Client: The target is a cyclophilin TM1367-like domain-containing protein from the TACK group.

Target sequence: MPYRVELEFSGGVRAVCVLGDVDELEKLVEKSPFKSEANRWGEEIYFELPVKLGLKGERTLMEVGEVAYWPEGNSLCLFFGPTPMSKGDKPVAYSDVKPLGRVVEGLEKLGKVKDGEEITIRVMKT

Starting nanobody sequence: QVQLVESGGGSVQAGGSLRLSCAASGSLSSLYNVGWFRQAPGKEREGVAALSIRNGRTYYANSVKGRFTVSLDNAKNTVYLQMNSLKPEDTALYYCAADSKPRPFNLRPSSYKYWGQGTQVTVSA

Structure prediction before any mutation:
Amino acid sequence: MPYRVELEFSGGVRAVCVLGDVDELEKLVEKSPFKSEANRWGEEIYFELPVKLGLKGERTLMEVGEVAYWPEGNSLCLFFGPTPMSKGDKPVAYSDVKPLGRVVEGLEKLGKVKDGEEITIRVMKT
Amino acid sequence: QVQLVESGGGSVQAGGSLRLSCAASGSLSSLYNVGWFRQAPGKEREGVAALSIRNGRTYYANSVKGRFTVSLDNAKNTVYLQMNSLKPEDTALYYCAADSKPRPFNLRPSSYKYWGQGTQVTVSA
């Protein structure tokens, strides 16, 4: 029973993520749809969630296309390339994140998203 | 309620060094990021260096990488900017800035809530 996240950025980019069967994600379904604001940090986009998930971070080394929860910023993070913490081509999170899933549509267009764009987020259980 | 006071500015010849200090009136532990910014006459304020209070990591603008070092002294509640190999183009009013909101460090002025008054650095040829 995974979760689907649909993202519409005000600049016209659309993306879809598939997240694993993590019970805490139901809190996002209950708040869906909601709006947030894109934050660019190198080749990462993160945005604040309307509710805390209570998940703990596990690691900072990520793969291109991964989606994770960042407890310190209460944010969902989409990694699509190197960040300011990266030493090579793999994304490195600012601090420990909980991996949740992957971007399955629109990954190649995330680089066009500008800092500060409004995001409309829809979350559903599939 | 954090006040930031910069010091250590002055005039030096090209190739020289200066060390700027940023003393915080509140505890640095209440902050998340500290940054150094500079503004030359007629130019936009630009980020120079940033430091995460949480993990001690640093980030530098390409124009100063290898020449400037930001560091933290928790005991003195102070952040430093060591500036080596100074060039005339480093001449500017230098600001310390900080923010308490959890976010990755960056060199954007809008990400910082608290600002010092600035200290002048002048580098002559």

Consultant: Every structure and binding verdict here is a prediction drawn from a modelled interface, not a measurement.

Client: Numbering each chain sequentially, the binder's Tyr32 in CDR1 hydrogen-bonds to the target's Glu72 and rests against its Tyr94. Should Tyr32Phe go into the affinity-maturation round?

Consultant: No; it is predicted to undermine binding. The candidate has no reliable modelled placement, but phenylalanine lacks the hydroxyl that bonds to Glu72, a likely cause. The starting design remains the reference, meaning the best so far.

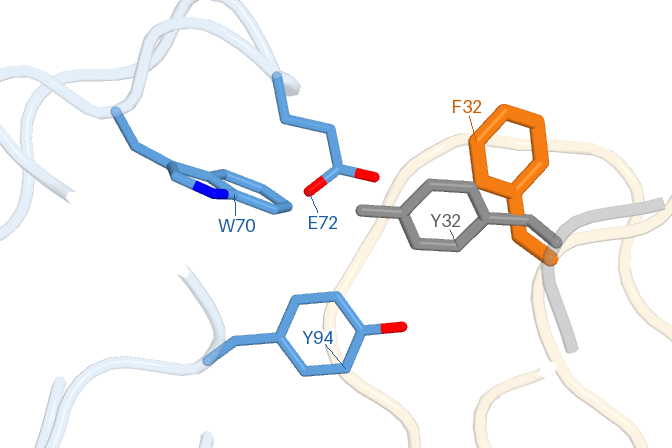
Binder change Tyr32Phe, with the old side chain gray, the new one orange, and target residues Trp70, Glu72 and Tyr94 blue. Only one of the repeated predictions is pictured each time, with dashes for its possible hydrogen bonds; the text follows the consensus of the predictions, so the two can differ.

Client: Arg54 in CDR2 lies against the target's Glu72 and forms a salt bridge with it. What does Arg54Ser do to the interaction?

Consultant: Nothing notable; the predicted interaction holds. Serine only grazes the target's Glu72 and Tyr94, so the salt bridge appears dispensable here. With no gain, the reference keeps arginine.

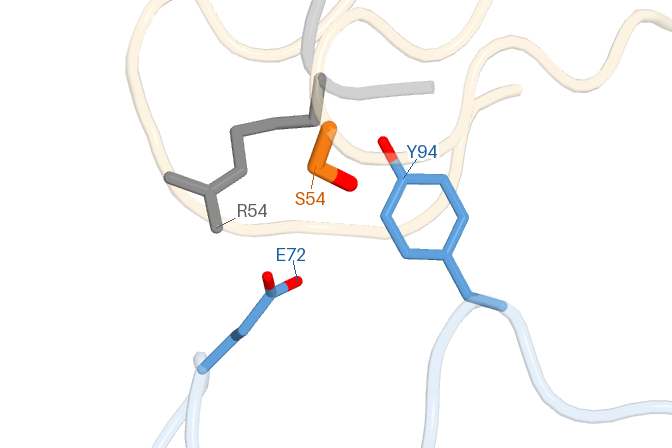
Binder change Arg54Ser beside target residues Glu72 and Tyr94.

Client: Arg103 in CDR3 just brushes the target's Tyr46, Trp70 and Tyr94. Is binding impaired by Arg103Ile?

Consultant: Yes, the prediction is impaired binding, so arginine stays. How this candidate sits is uncertain, and such faint original contacts don't explain the loss.

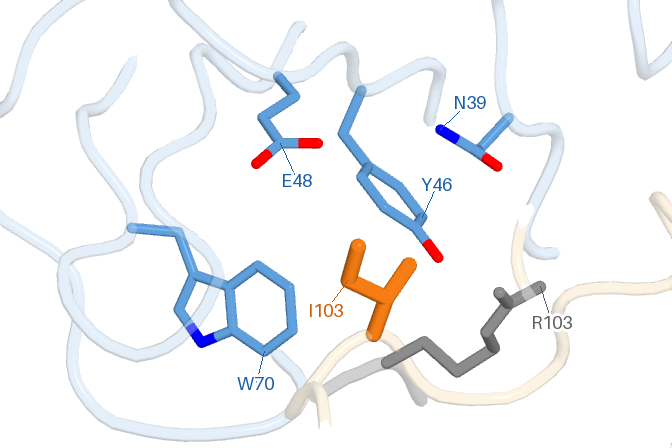
Binder change Arg103Ile with target residues Asn39, Tyr46, Glu48 and Trp70.

Client: Phe105 in CDR3 leans on the target's Tyr94, and its backbone hydrogen-bonds to the target's Trp41. Does Phe105Leu raise, lower or preserve binding?

Consultant: It raises predicted binding, and this candidate becomes the reference. Leucine still meets Tyr94, without the Trp41 bond. Elsewhere, the binder's Arg103 gains a hydrogen bond to the target's Asn39, binder residues Asn33 and Ser52 lose theirs to Tyr94, and the binder's Tyr59 leaves the target's Pro84. The smaller side chain may let the loop settle differently, though these contacts alone don't account for the gain.

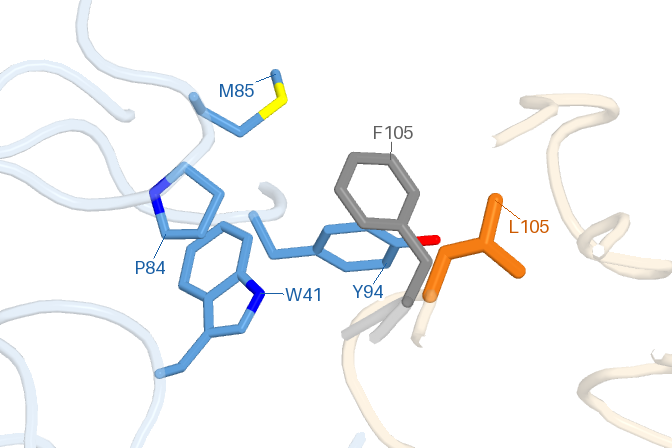
Binder change Phe105Leu among target residues Trp41, Pro84, Met85 and Tyr94.

Client: Lys101 in CDR3 only just reaches the target's Glu48. Does Lys101Tyr cost us anything in binding?

Consultant: Yes, a great deal of predicted binding is lost, and lysine stays. No dependable arrangement emerges. A bulky, neutral ring probably suits the space beside an acidic residue less well than a flexible, positive chain.

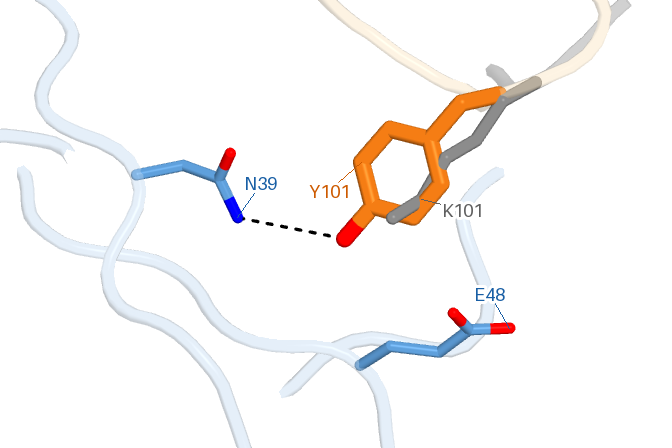
Binder change Lys101Tyr near target residues Asn39 and Glu48.

Client: The binder's Arg103 now hydrogen-bonds to the target's Asn39. How does Arg103Leu compare with the reference?

Consultant: It is expected to underperform by a wide margin, so it is dropped. Its placement is unresolved, but a leucine side chain cannot make that bond. Isoleucine also hurt before the bond appeared, which suggests a broader mismatch with shorter, nonpolar side chains here.

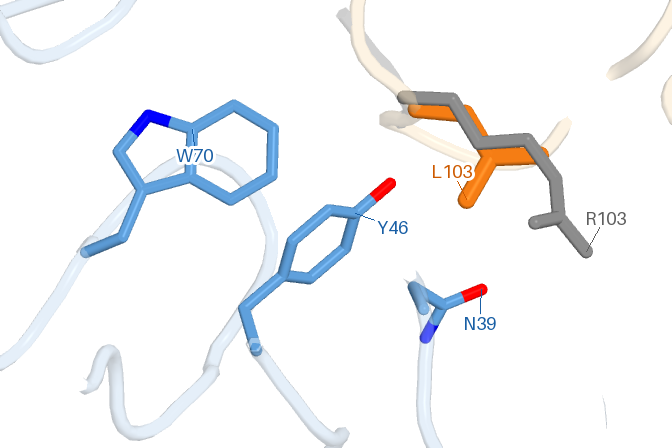
Binder change Arg103Leu, laid onto the earlier design's pose, with target residues Asn39, Tyr46 and Trp70.

Client: Back to the binder's Lys101 and its slight contact with the target's Glu48. Should Lys101Arg go into the maturation round?

Consultant: No; it seems to weaken binding in the model, which offers no trustworthy contacts for it. Arginine keeps the charge and does less harm than tyrosine, so charge may help, while lysine's smaller tip may fit better.

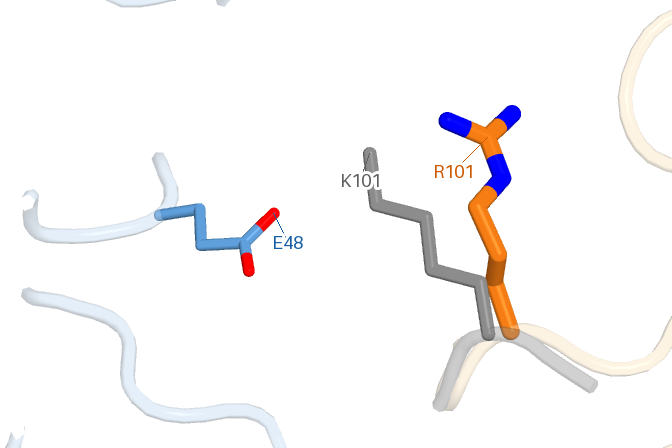
Binder change Lys101Arg next to target residue Glu48.

Client: In the reference, Arg57 of CDR2 hydrogen-bonds to the backbone of the target's Tyr94. Say what Arg57Leu does to the interaction.

Consultant: It loosens the predicted interaction sharply, and arginine stays. The candidate cannot be placed with confidence. Leucine's side chain has no hydrogen-bond donor to offer that backbone, which is plausibly part of the cost.

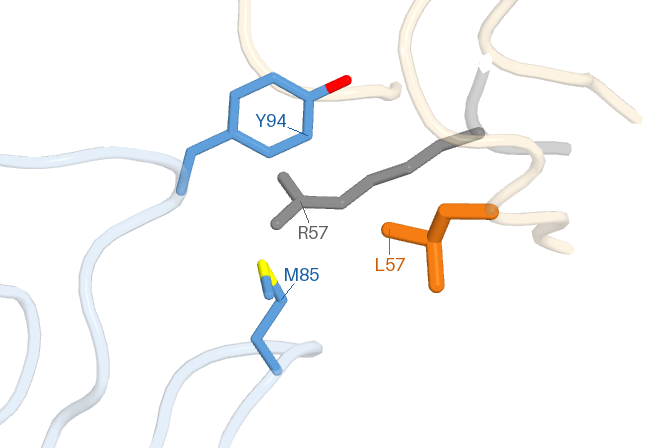
Binder change Arg57Leu beside target residues Met85 and Tyr94.

Client: The binder's Tyr32 still hydrogen-bonds to the target's Glu72. Is binding impaired by Tyr32Trp?

Consultant: Yes, severely, according to the prediction, and the bound arrangement is unclear. Tyrosine stays. With both phenylalanine and tryptophan falling short, an aromatic ring alone seems insufficient; the position probably needs a hydroxyl held at tyrosine's distance and angle.

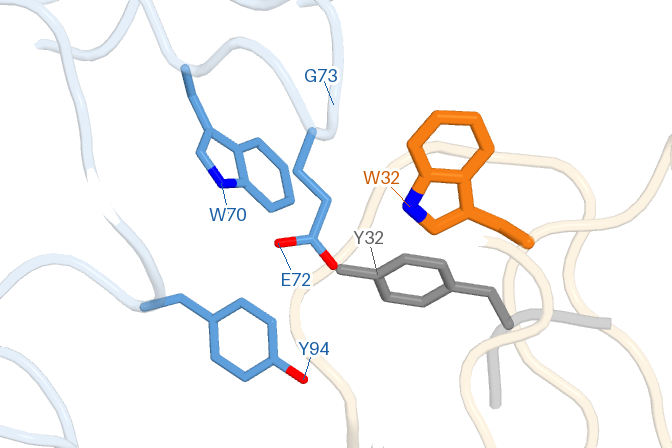
Binder change Tyr32Trp with target residues Trp70, Glu72, Gly73 and Tyr94.

Client: Consider Ser52Val in CDR2, where serine now makes only glancing contact with the target's Tyr94. Does it raise, lower or preserve binding?

Consultant: It lowers computed binding greatly and is set aside. There is no settled pose to inspect. Branched valine might crowd a spot suited to a small polar residue, but serine's slight contact doesn't establish that.

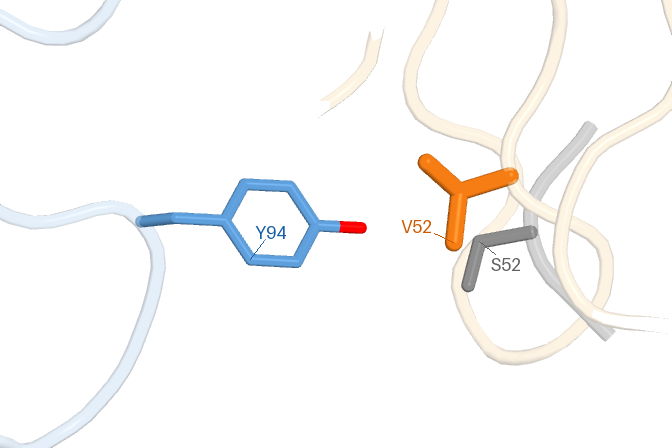
Binder change Ser52Val next to target residue Tyr94.

Client: Pro104 in CDR3 nestles among the target's Trp41, Tyr46, Trp70 and Tyr94. Does Pro104Phe cost us anything?

Consultant: No, it gains predicted binding and joins Leu105 in the reference. Phenylalanine keeps those aromatic neighbours, reaches the target's Glu44, and adds a hydrogen bond from its backbone to Tyr46. The ring probably fills this aromatic pocket more fully, and replacing proline also frees a backbone NH for bonding.

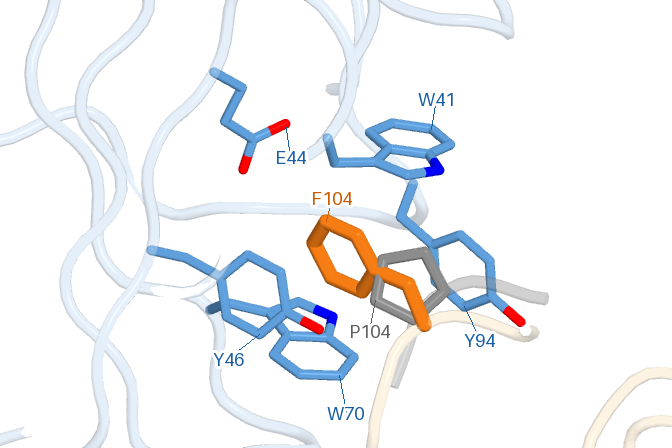
Binder change Pro104Phe among target residues Trp41, Glu44, Tyr46, Trp70 and Tyr94.

Client: Nearby in CDR3, Pro102 sits against the target's Gly73. Evaluate Pro102Thr against the new reference.

Consultant: It probably underperforms badly, so proline stays. The model gives no firm picture of the complex. Proline's ring restricts the backbone, and it may hold this loop in a shape that suits the target.

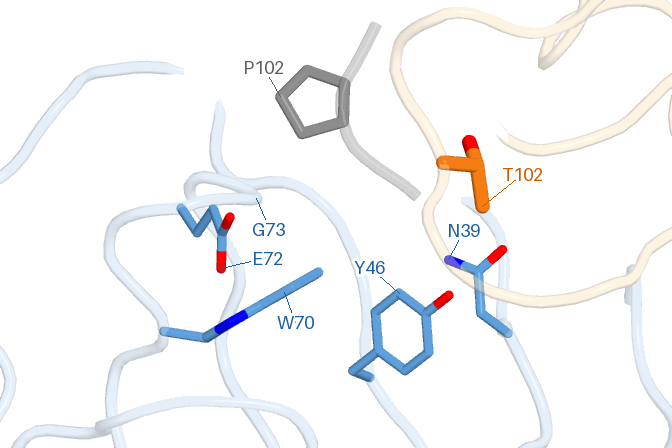
Binder change Pro102Thr with target residues Asn39, Tyr46, Trp70, Glu72 and Gly73.

Client: The binder's Phe104 contacts the target's Glu44 and aromatic pocket, with a backbone bond to Tyr46. Should Phe104Leu go into the maturation round?

Consultant: No; it is predicted to undermine binding heavily, and its contacts can't be read reliably. Being hydrophobic is apparently not enough here. Leucine lacks the broad, flat face that phenylalanine presents to the surrounding rings.

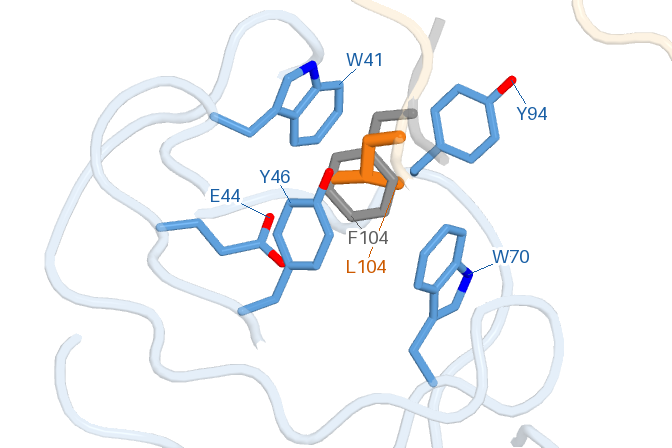
Binder change Phe104Leu among target residues Trp41, Glu44, Tyr46, Trp70 and Tyr94.

Client: With Phe104 in place, the binder's Ser52 still only skims the target's Tyr94. What does Ser52Val do to the interaction in this setting?

Consultant: It again loosens the modelled interaction greatly, with no convincing pose, and serine stays. The repeat suggests that the problem is local to position 52, and that a better-filled pocket cannot make up for it.

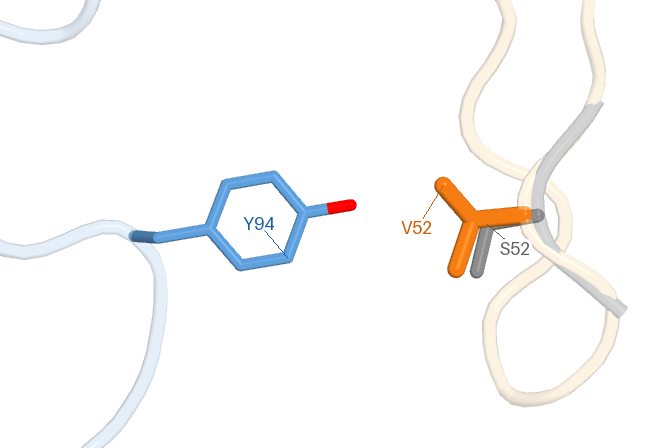
Binder change Ser52Val, laid onto the earlier design's pose, beside target residue Tyr94.

Client: The binder's Arg57 now lies along the target's Met85 while bonding to the backbone of its Tyr94. Is binding impaired by Arg57Gly?

Consultant: Yes, predicted binding is impaired, and the reference stands. Glycine makes no consistent contact with the target. The binder's Arg108 gains a hydrogen bond to the backbone of the target's Arg40, evidently too little to compensate. Taken with the leucine result, this suggests position 57 needs both reach and a polar tip.

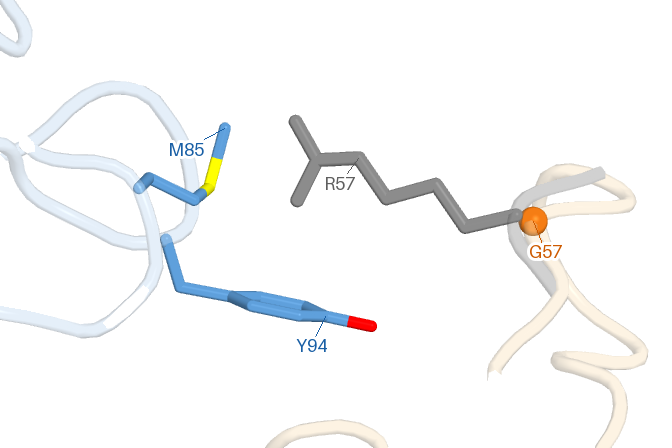
Binder change Arg57Gly beside target residues Met85 and Tyr94.

Client: Consider Pro102Met, replacing the binder proline that rests on the target's Gly73. Does it raise, lower or preserve binding?

Consultant: It lowers predicted binding, though less than threonine does, and is not kept. Methionine still touches Gly73, and the binder's Asn55 gains a hydrogen bond to the target's Glu72. The contacts therefore don't explain the drop; lost loop rigidity would fit both replacements.

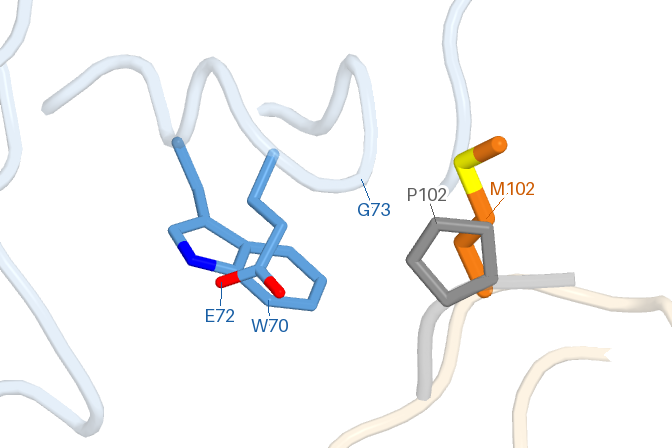
Binder change Pro102Met with target residues Trp70, Glu72 and Gly73.

Client: In the reference, Asn55 of CDR2 has only marginal contact with the target's Tyr94. Does Asn55His cost us any binding?

Consultant: No, it brings a large predicted gain and is carried into the reference. Histidine rests against Tyr94 and hydrogen-bonds to the target's Glu72, probably because its ring offers both a flat face and polar nitrogens. Elsewhere, the binder's Arg108 settles against the target's Asp115, while the binder's Arg103 loses its bond to the target's Asn39, so that bond seems not to be essential.

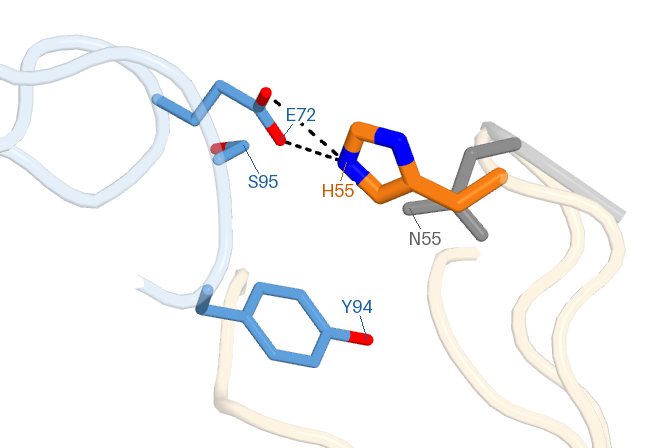
Binder change Asn55His near target residues Glu72, Tyr94 and Ser95.

Client: The binder's Phe104 still touches the target's Trp41, Glu44, Tyr46, Trp70 and Tyr94, with its backbone bonded to Tyr46. How does Phe104Ser compare with the reference?

Consultant: It is expected to fall far below it. Serine keeps the backbone bond but packs against only Trp41 and Tyr94. The binder's Tyr32 and Ser52 gain contacts with Tyr94, its Leu105 switches a backbone bond from Tyr94 to Trp41, and its Pro102 leaves the target's Gly73. Since the Tyr46 bond survives, phenylalanine's advantage probably comes mainly from its ring.

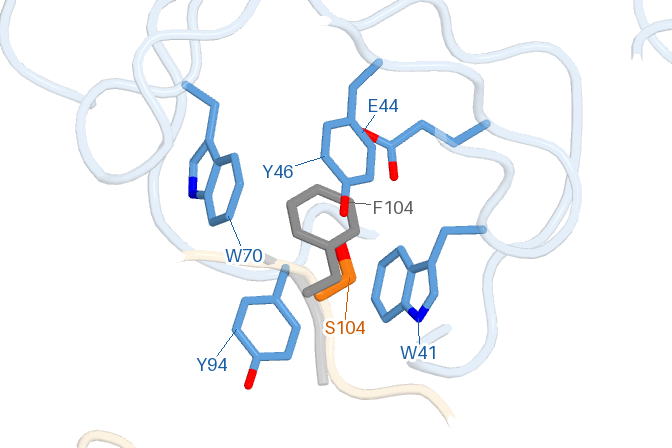
Binder change Phe104Ser among target residues Trp41, Glu44, Tyr46, Trp70 and Tyr94.

Client: Which candidate ranks best overall?

Consultant: The one combining Phe105Leu, Pro104Phe and Asn55His. It is predicted to bind far better than the starting design, and its interface is modelled with confidence.

Its sequence: QVQLVESGGGSVQAGGSLRLSCAASGSLSSLYNVGWFRQAPGKEREGVAALSIRHGRTYYANSVKGRFTVSLDNAKNTVYLQMNSLKPEDTALYYCAADSKPRFLNLRPSSYKYWGQGTQVTVSA

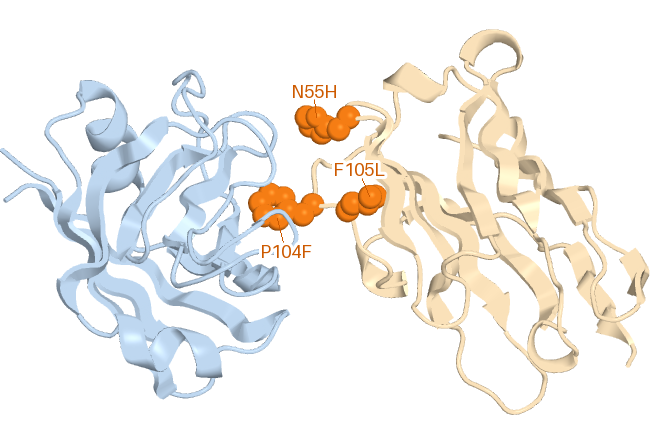
The whole final complex, with the target pale blue, the binder pale orange, and side chains that differ from the start as orange spheres.

Client: What does this target want from a binder?

Consultant: The predictions favor an aromatic ring at binder position 104, filling the pocket formed by the target's Trp41, Glu44, Tyr46, Trp70 and Tyr94. Beside it, they prefer leucine to phenylalanine at 105, lying against Tyr94 and bonding to it through the backbone.

Around the target's Glu72 and Tyr94, they favor rings that can also hydrogen-bond: the binder's His55 engages both, and its Tyr32 bonds to Glu72. Long, positive side chains complete the interface. The binder's Arg57 spans the target's Met85 and the Tyr94 backbone, while in the best design the binder's Lys101 and Arg108 form salt bridges with the target's Glu48 and Asp115, respectively. Arg108 is never varied, so its importance is unknown, and the bridge from the binder's Arg54 to Glu72 looks optional, at least in the starting design.

The predictions also favor keeping the binder's small Ser52, rigid Pro102 and long, polar Arg103, even though their contacts are modest. They argue against leucine or serine at 104, phenylalanine or tryptophan at 32, tyrosine or arginine at 101, glycine at 57, and branched hydrophobic replacements for the polar residues at 52, 57 and 103.